Student: A cysteine sits in a loop at this site, one residue from the end of the target, a 3'-5' exonuclease domain-containing protein from Acereae. The binder is an antibody Fv, numbered sequentially along each chain.

Target: MAKPEVLMAGGMTVLKPEVIYSVGDGRRCLTQFLERMYDHGGDMIVGFDTEWTSYYSVSEEKIQVKLLKFCNQGCVLLLDFAAYGYYVNHFFANDDIVFAGVHLNKSLEMLRKTWGRDIEIRNAVDLSEMAADVLHQPRLTAFGVRALATEVLGQPWKPRPYTLSMTYDPWSGTLGYERIECATIDAYATYKIANKLLSRNCP

Starting design: VH: EVQLVESGGGLVQPGGSLRLSCAASGFSIRYVNMHWVRQATGKGLEWVSGISLNGRISYPDSVKGRFTISRENAKNSLYLQMNSLRAGDTAVYYCARGLVGVTPMGGEFDVWGQGTTVTVSS VL: DIQMTQSPSTLSASVGDRVTITCRASQSIINKLAWYQQKPGKAPKLLIYKASTLQSGVPSRFSGSGSGTEFTLTISSLQPDDFATYYCKQSKYGNTFGQGTKVEIK

Folding the sequences together gives this model.
């Protein structure tokens, strides 16, 4: 079971995301993800992002969150919608973890629409709002992950493939490499922004 | 430039109440964890309250039900309402900032104020 | 309740000595242990967190070690500025300070 490799822009970092398509594997891999965070003595910050799409069912627009993306340090988990289960809610409710995401409230809104129930993260920070506030640049609230990463981290980030954002198939069985690469970079960039801003306890 | 300044200490009789304030400057309390720690004269440090960046609150049994921590992000200020005060509550009270992403309540206090003195005496 | 016990309570040392202070937790706190320095009339100062991570601006002569229930603060070569009281504190189950260790001039 080989994990795909993702090279960051500049080729210096190799990421091997866990891409997960079942509830059983999801519960196991998330448990291992948590154990590693506790064992390595690193931070308890998780970069969080989603992929979602809309579609019509009986002339009603519906939302489907297709992918959940989590990152701590160099570890990335990508959970396909088939892997979602109640264990994810326990993860969000974990007291030890600060979840950080760009436009995090939008991701939660989309999850609630997908699952049809209220979802809460115990400790959450919106990175676009935090960056705008801390850096005194209100325009940052509108920035996506890659643009915000460039501004906060001071280095270029590979842009999202234009076609991926327009053609996501919610019924595909497995993710192709380009989608895995895109999601991995988003999760990692989100974590790096969070680590930069939160680890320094503001400027 | 990063600074915490406590105020509101004073002399109060047993059973009385007092409200402490802590003004933060050089950073926003919205994105950190905040705490109160006290120290009686000649004694060790005792944690007495914490509030997380998302508003989760914790107290030790010694003050639970009597002390209430709160914050006002717009004024960049932390508060401690102390009710039913006892002689054993006499101490210097410190305001402290906790690191994020280490423990749930941020119990690693990297910035401290100078303290404000509370004396509970008949 | 977690009890945190430091030893010794008081320690006499000379400039240049290696100083070791120990801290014991009544149950495992993994690595959620911090060390603080306090001088008379002053607020405490964070030295070490996560048992062994040195806080920014703290001299490299300070080091921390341990995990689980036993922890050690070491000052490799004591300096005049290091005469103070040192506290350990656990942060896994609320926050509990040790009783303190006073380091005095010999």
């Amino acid at each position: 079971m080989a994990k795909p490799e993702v090279l960051m822009a500049g080729g210096m970092t190799v990421l091997k995301p866990e891409v997960i398509y079942s509830v059983g594997d999801g519960r196991r891999c998330l448990t291992q993800f948590l154990e590693r965070m506790y064992d390595h003595g690193g931070d308890m910050i998780v970069g969080f992002d989603t992929e979602w799409t809309s579609y019509y069912s009986v002339s009603e627009e519906k939302i489907q969150v297709k992918l959940l993306k989590f990152c701590n340090q160099g570890c990335v988990l990508l959970l396909d919608f088939a892997a979602y289960g109640y264990y994810v809610n326990h993860f969000f409710a974990n007291d030890d973890i600060v979840f950080a995401g760009v436009h995090l409230n939008k991701s939660l809104e989309m999850l609630r629409k997908t699952w049809g129930r209220d979802i809460e993260i115990r400790n959450a920070v919106d990175l676009s709002e935090m960056a705008a506030d801390v850096l005194h640049q209100p325009r940052l609230t509108a920035f996506g992950v890659r643009a915000l990463a460039t501004e906060v981290l001071g280095q270029p980030w590979k842009p999202r493939p234009y076609t991926l954002s327009m053609t996501y198939d919610p019924w595909s069985g497995t993710l192709g490499y380009e989608r895995i690469e895109c999601a991995t970079i988003d999760a990692y960039a989100t974590y790096k922004i969070a680590n930069k801003l939160l680890s320094r306890n503001c400027p | 430039e990063v600074q915490l300044v406590e105020s509101g200490g004073g002399l109060v009789q047993p059973g009385g109440s007092l409200r402490l304030s802590c003004a933060a400057s050089g950073f926003s309390i919205r994105y950190v964890n905040m705490h109160w720690v006290r120290q009686a004269t000649g004694k060790g440090l005792e944690w007495v309250s914490g509030i997380s960046l998302n508003g989760r609150i914790s107290y030790p049994d010694s003050v639970k039900g009597r002390f209430t921590i709160s914050r006002e992000n717009a004024k960049n200020s932390l508060y401690l309402q102390m009710n039913s005060l006892r002689a054993g509550d006499t101490a210097v009270y410190y305001c402290a900032r906790g690191l994020v992403g280490v423990t749930p309540m941020g119990g690693e206090f990297d910035v401290w104020g100078q303290g404000t003195t509370v004396t509970v005496s008949s | 309740d977690i009890q945190m016990t430091q030893s010794p309570s008081t320690l006499s040392a000379s400039v240049g000595d290696r100083v070791t202070i120990t801290c014991r937790a009544s149950q495992s706190i993994i690595n959620k242990l911090a060390w603080y320095q306090q001088k008379p009339g002053k607020a405490p100062k964070l030295l070490i967190y996560k048992a062994s991570t040195l806080q920014s601006g703290v001299p490299s002569r300070f080091s921390g070690s341990g995990s689980g229930t036993e922890f050690t603060l070491t000052i490799s070569s004591l300096q005049p500025d290091d005469f103070a009281t040192y506290y350990c504190k656990q942060s896994k189950y609320g926050n509990t300070f040790g009783q303190g260790t006073k380091v005095e001039i010999k």

Tutor: The structures are models, so every outcome is computed rather than measured. Initially, heavy-chain Y31 hydrogen-bonds to the target's D133, heavy-chain R56 forms a salt bridge with its D95, and CDR-H3 lies across its M44, V98 and L198.

Student: How does the first mutant, heavy-chain S28->R in CDR-H1, fare?

Tutor: It ranks about level and is not kept. Serine only grazes the target's C202, while arginine pairs with D133 and leans on V134. The opposite charges match, yet bring no predicted gain.

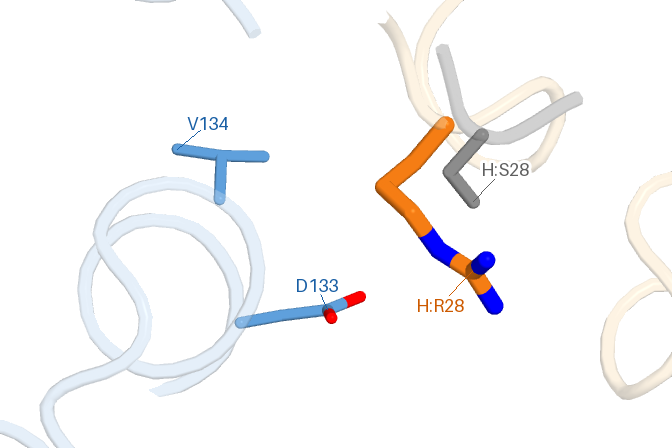
Heavy-chain S28->R beside D133 and V134, with the old side chain gray, the new one orange and target residues blue. These views use one predicted model apiece and draw its polar contacts as dashes; the description keeps to bonds found in a majority of the models.

Student: What about heavy-chain F27->L with G101->L?

Tutor: The rank hardly moves, so the starting design stays. Position 27 loses its faint touch on the target's N201 and C202. In CDR-H3, L101 keeps glycine's backbone hydrogen bond to the target's M44 and reaches D43, I45 and S199, but heavy-chain V100 leaves L198.

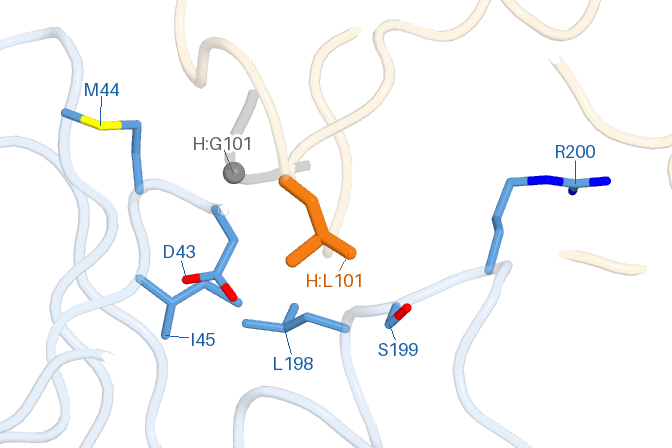
Heavy-chain G101->L near target D43, M44, I45 and S199.

Student: And heavy-chain V100->Y with G106->F, both in CDR-H3?

Tutor: This mutant ranks higher and becomes the best design so far. Valine touches the target's V98 and L198; the broader tyrosine covers I45, L198, S199 and C202. Position 106 has no steady contact either way. The pose shifts, bringing heavy-chain V2, F27 and R97 against the target's tail, and neither change can be credited alone.

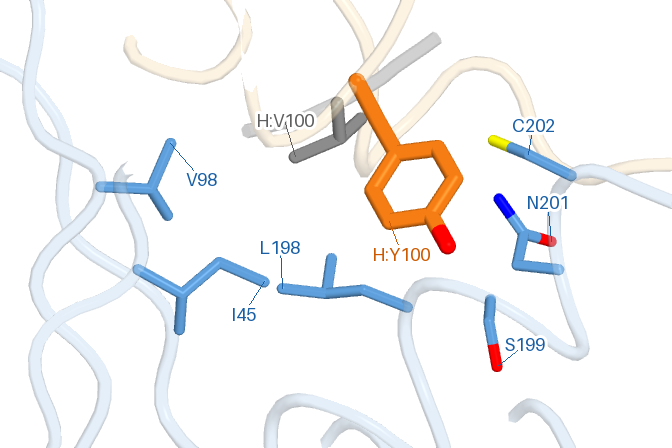
Heavy-chain V100->Y among target I45, V98, L198, S199 and C202.

Student: What does heavy-chain G101->R do on that background?

Tutor: It leaves the rank about the same and is set aside. The backbone bond to the target's M44 gives way to a salt bridge with D43 and a hydrogen bond to N195, perhaps an even trade.

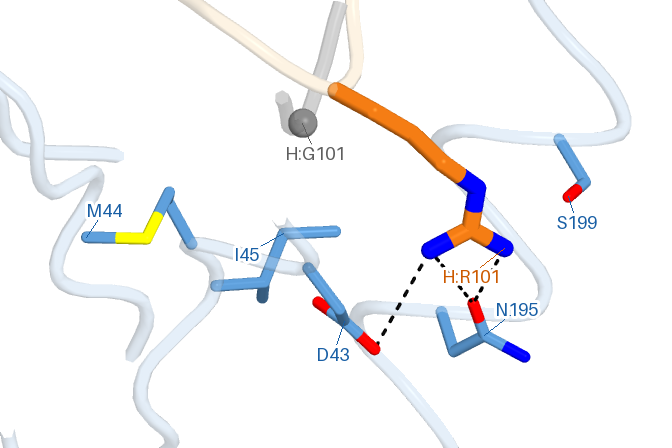
Heavy-chain G101->R with target D43, M44 and N195.

Student: Suppose we take heavy-chain R97->K and P104->G?

Tutor: The pair ranks lower. Lysine loses arginine's contact with the target's C202, and glycine merely brushes D95 and D96, where proline rested. Other contacts with the tail go too. Losing proline's rigidity may loosen CDR-H3, though either change could be responsible.

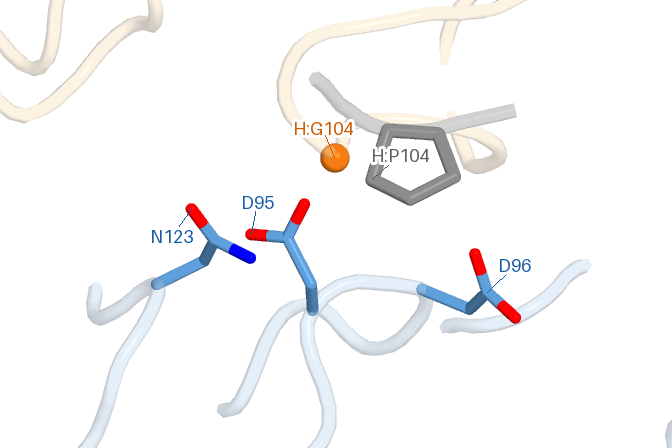
Heavy-chain P104->G beside target D95 and D96.

Student: How about heavy-chain T103->G?

Tutor: It ranks higher and is carried forward. Threonine has no steady contact, whereas glycine makes a backbone hydrogen bond with the target's D96, and heavy-chain V102 settles against M44. Glycine probably lets the loop bend in ways a branched residue resists.

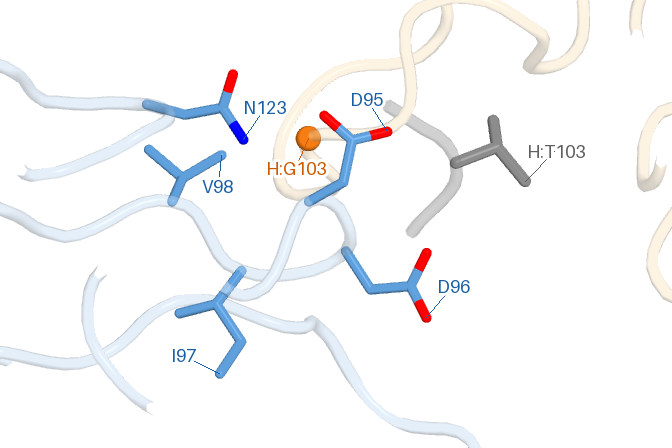
Heavy-chain T103->G near target D95, D96 and V98, with the old binder laid onto the new pose.

Student: What happens with heavy-chain S28->I and Y100->V?

Tutor: Together they rank higher, giving a new best design so far. I28 keeps serine's backbone bond to the target's N201 and adds contact with D133 and V134, a plausible fit for a nonpolar side chain. The restored valine trades L198, S199 and C202 for V98. Heavy-chain G103 loses its bond to D96, so the gain comes without it. The two changes' shares are unknown.

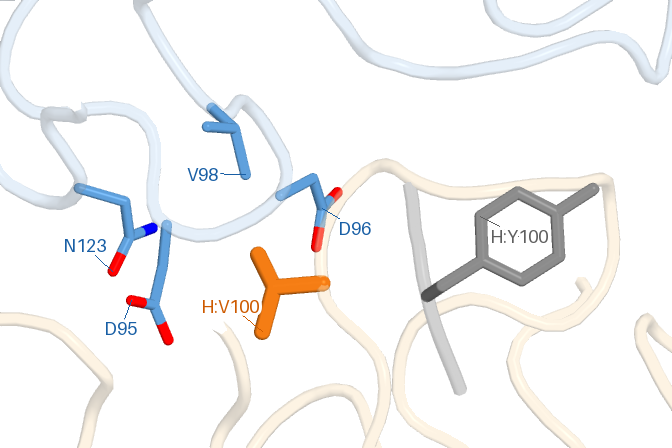
Heavy-chain Y100->V near target V98, with the old binder laid onto the new pose.

Student: And heavy-chain V102->W?

Tutor: That ranks lower and is dropped. Valine now rests on the target's L198, but tryptophan lies over G41, G42 and M44 instead. The large ring may not fit where valine meets the helix.

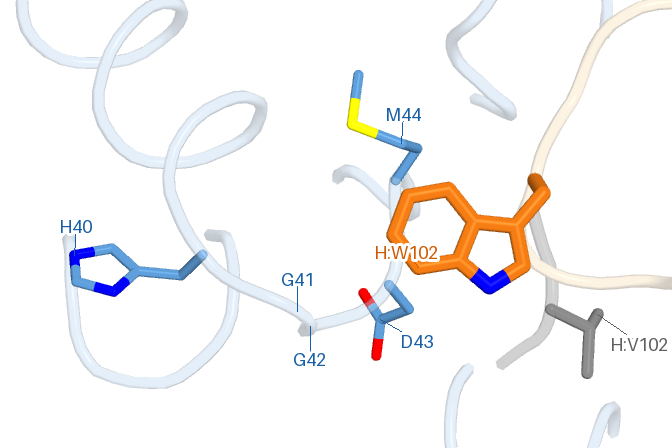
Heavy-chain V102->W by target G41, G42 and M44, with the old binder laid onto the new pose.

Student: What of heavy-chain G103->A with light-chain K32->Q?

Tutor: The mutant ranks lower. Position 103 makes only glancing contact either way. In CDR-L1, neutral glutamine gives up lysine's salt bridge to the target's D96 and just skims Y38. Lost charge pairing or a stiffer CDR-H3 could explain it.

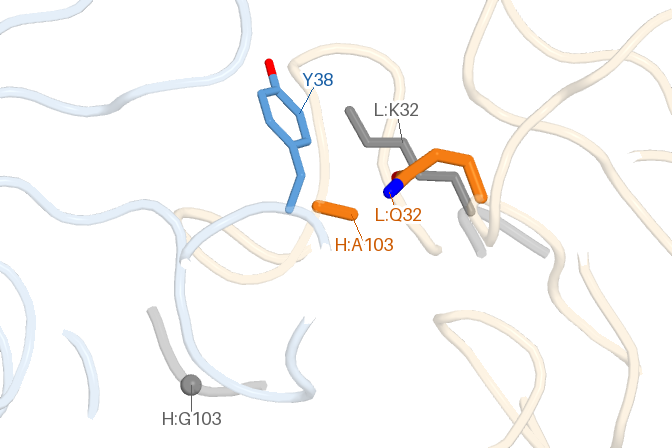
Heavy-chain G103->A and light-chain K32->Q with target Y38, the old binder laid onto the new pose.

Student: How do heavy-chain N54->Q and light-chain K32->Y compare?

Tutor: They rank below the best design so far. In CDR-H2, glutamine keeps asparagine's contacts with the target's N123 and A124, though heavy-chain R56 loses its bond to the R122 backbone. Tyrosine leans on the target's Y38 and hydrogen-bonds to D96, but cannot supply a salt bridge.

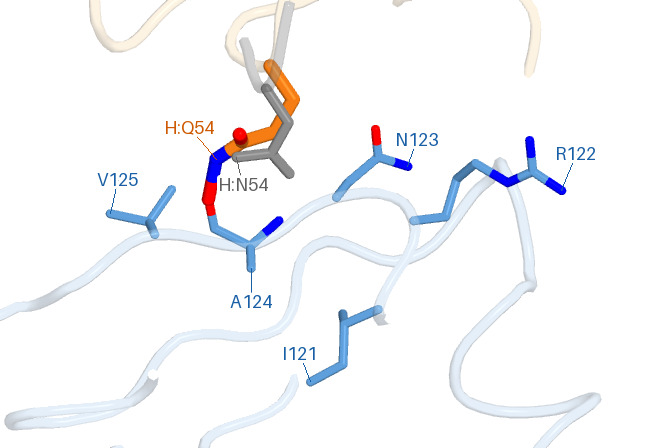
Heavy-chain N54->Q beside target N123 and A124.

Student: And light-chain K32->Y with heavy-chain S52->D?

Tutor: This also ranks lower. Position 52 only brushes the target's N123 with either residue, and tyrosine again replaces the D96 salt bridge with a hydrogen bond. That recurring loss suggests the charge matters, although light-chain K32 never changes alone.

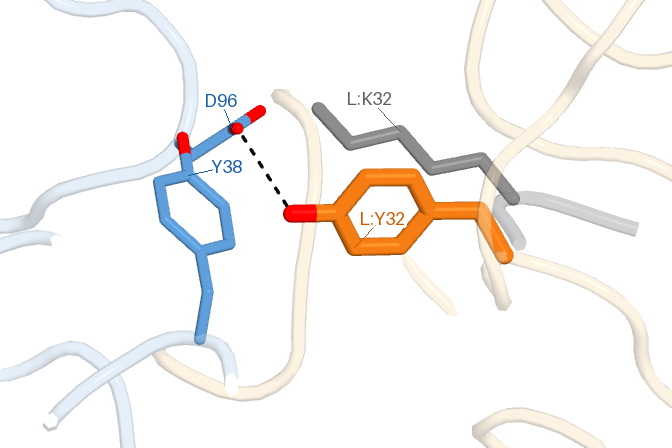
Light-chain K32->Y with target Y38 and D96.

Student: Where do heavy-chain N54->Q and G101->I land?

Tutor: They rank far lower. Q54 retains its contacts, and I101 keeps the backbone bond to the target's M44 while adding I45 and S199. The pose shifts, but the contacts don't explain the drop. Isoleucine's branching near the backbone may strain a position that tolerates leucine and arginine.

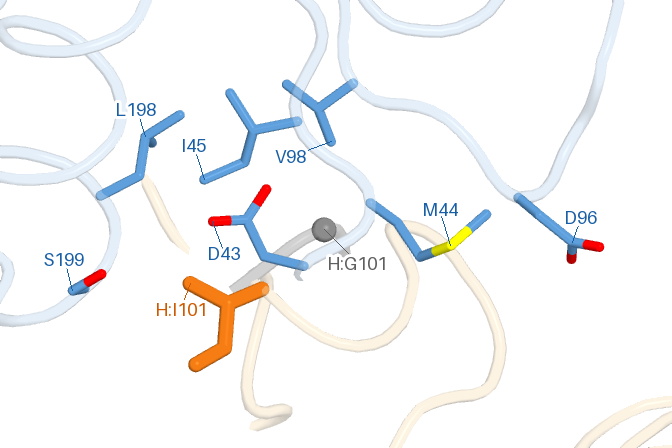
Heavy-chain G101->I near target M44, I45 and S199.

Student: What about heavy-chain F27->L with light-chain K50->H?

Tutor: A lower rank results. Phenylalanine now sits against the target's N201, while leucine only grazes P203. In CDR-L2, histidine loses lysine's faint touch on the target's G41. The ring may matter more in this pose than at the start, but the changes are not separated.

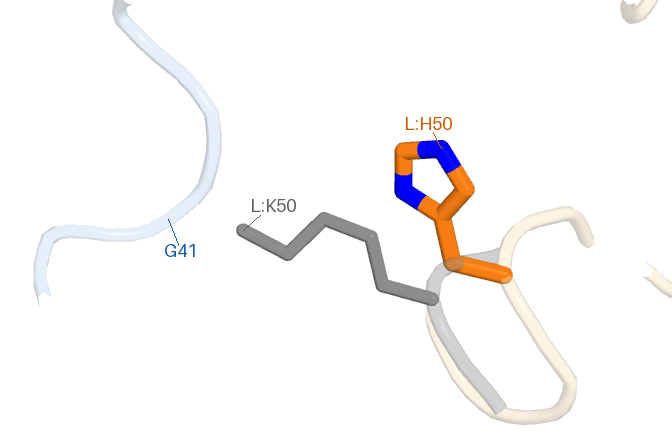
Light-chain K50->H near target G41.

Student: And heavy-chain I28->T with R56->D?

Tutor: That mutant ranks much lower. Threonine scarcely reaches the target's V134 and N201. Aspartate pairs with the target's R122, but gives up arginine's salt bridge to D95 and hydrogen bonds to N123 and the R122 backbone. Arginine's reach may outweigh the nearby like charge, though losing isoleucine could matter too.

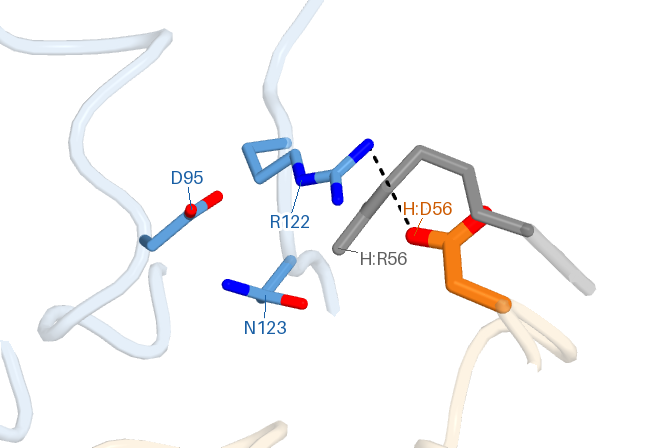
Heavy-chain R56->D with target D95, R122 and N123.

Student: Does heavy-chain G101->R behave differently on the current background?

Tutor: Its rank is again about unchanged, so glycine stays. Arginine now keeps the bond to the target's M44, pairs with D43 and hydrogen-bonds to N195 and S199. The cost of stripping water from these polar groups may cancel the benefit.

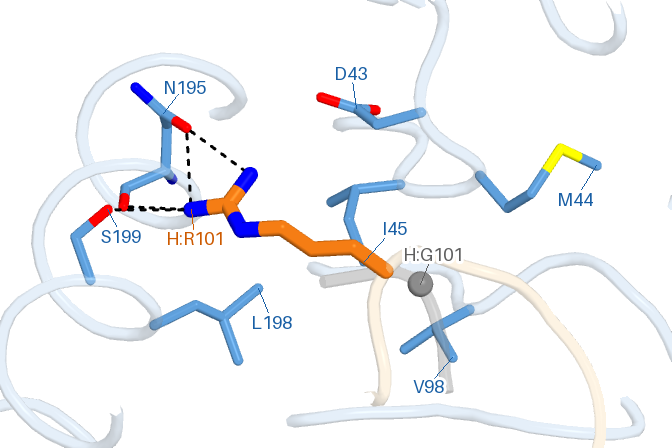
Heavy-chain G101->R among target D43, M44, N195 and S199.

Student: What follows from heavy-chain Y31->N and R97->M?

Tutor: It ranks far lower, and the model cannot place the antibody reliably. Y31 had covered the target's V125 and M130 and hydrogen-bonded to D133, while R97 met C202. Asparagine is probably too small to do both of tyrosine's jobs, but either change could be at fault.

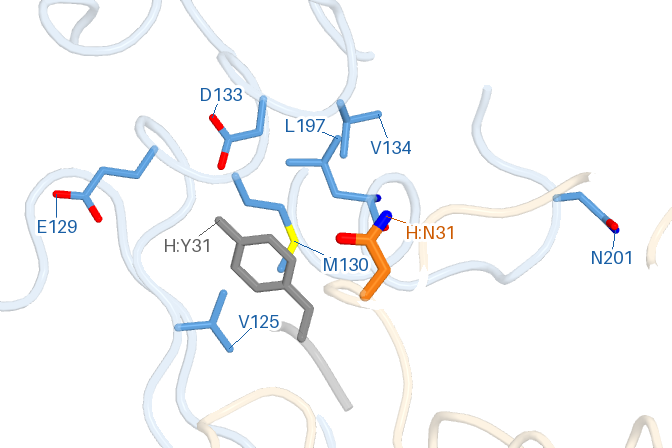
Heavy-chain Y31->N with target V125, M130 and D133.

Student: And heavy-chain L53->Y with L99->F?

Tutor: These rank much lower. Leucine 53 lightly touches the target's strands; tyrosine bonds to the A124 backbone as heavy-chain N54 loses that bond. F99 exchanges contact with the target's C202 for a backbone bond to R200. The pose shifts and heavy-chain R97 nears that like charge, so the bulkier rings may be displacing the loops.

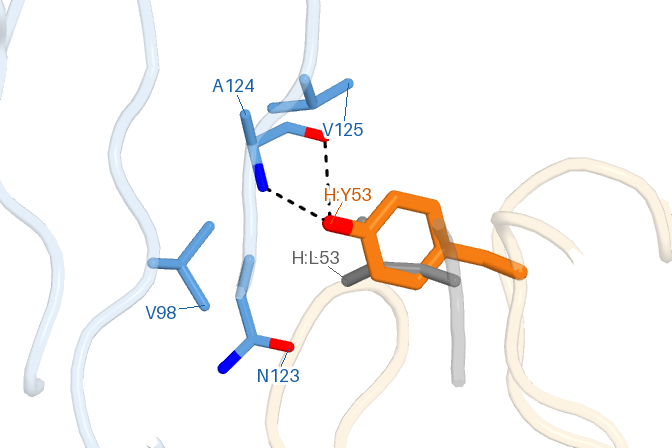
Heavy-chain L53->Y near target N123, A124 and V125.

Student: Which design is best overall?

Tutor: The one with heavy-chain S28->I, T103->G and G106->F, with valine back at 100. It ranks far higher than the start and has a confidently predicted interface, where F106 now contacts the target's M44 and D96.

Final design: VH: EVQLVESGGGLVQPGGSLRLSCAASGFIIRYVNMHWVRQATGKGLEWVSGISLNGRISYPDSVKGRFTISRENAKNSLYLQMNSLRAGDTAVYYCARGLVGVGPMFGEFDVWGQGTTVTVSS VL: DIQMTQSPSTLSASVGDRVTITCRASQSIINKLAWYQQKPGKAPKLLIYKASTLQSGVPSRFSGSGSGTEFTLTISSLQPDDFATYYCKQSKYGNTFGQGTKVEIK

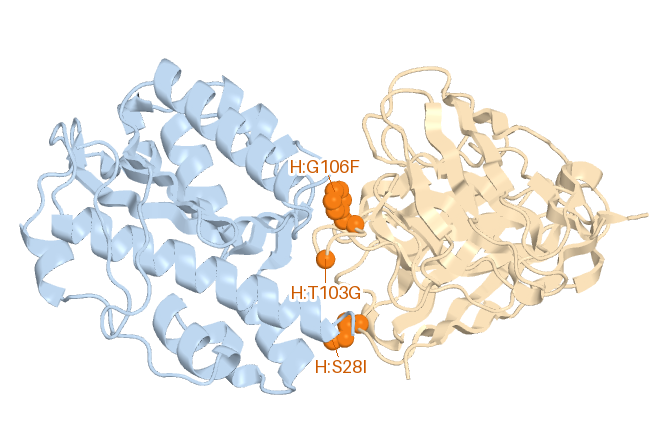
The final complex, with the target pale blue, the binder pale orange and side chains that differ from the start as orange spheres.

Student: So what does this target want from a binder?

Tutor: At the target's V125, M130, D133 and V134, the predictions favor nonpolar cover with a hydrogen bond to D133, supplied by heavy-chain I28 and Y31. Its acidic D95 and D96 suit positive partners, heavy-chain R56 and light-chain K32, while heavy-chain N54 bonds to the A124 backbone. Heavy-chain F27, R97 and L99 hold the target's tail at N201 and C202.

In CDR-H3, they favor compact valines at 100 and 102 against the target's V98 and L198, a backbone bond from 101 to M44, and glycine at 103. They disfavor tryptophan at 102 and show no gain from extra salt bridges at heavy-chain 28 or 101. Mutants that remove the positive partners or put rings at heavy-chain 53 and 99 rank lower, though that evidence comes from paired changes.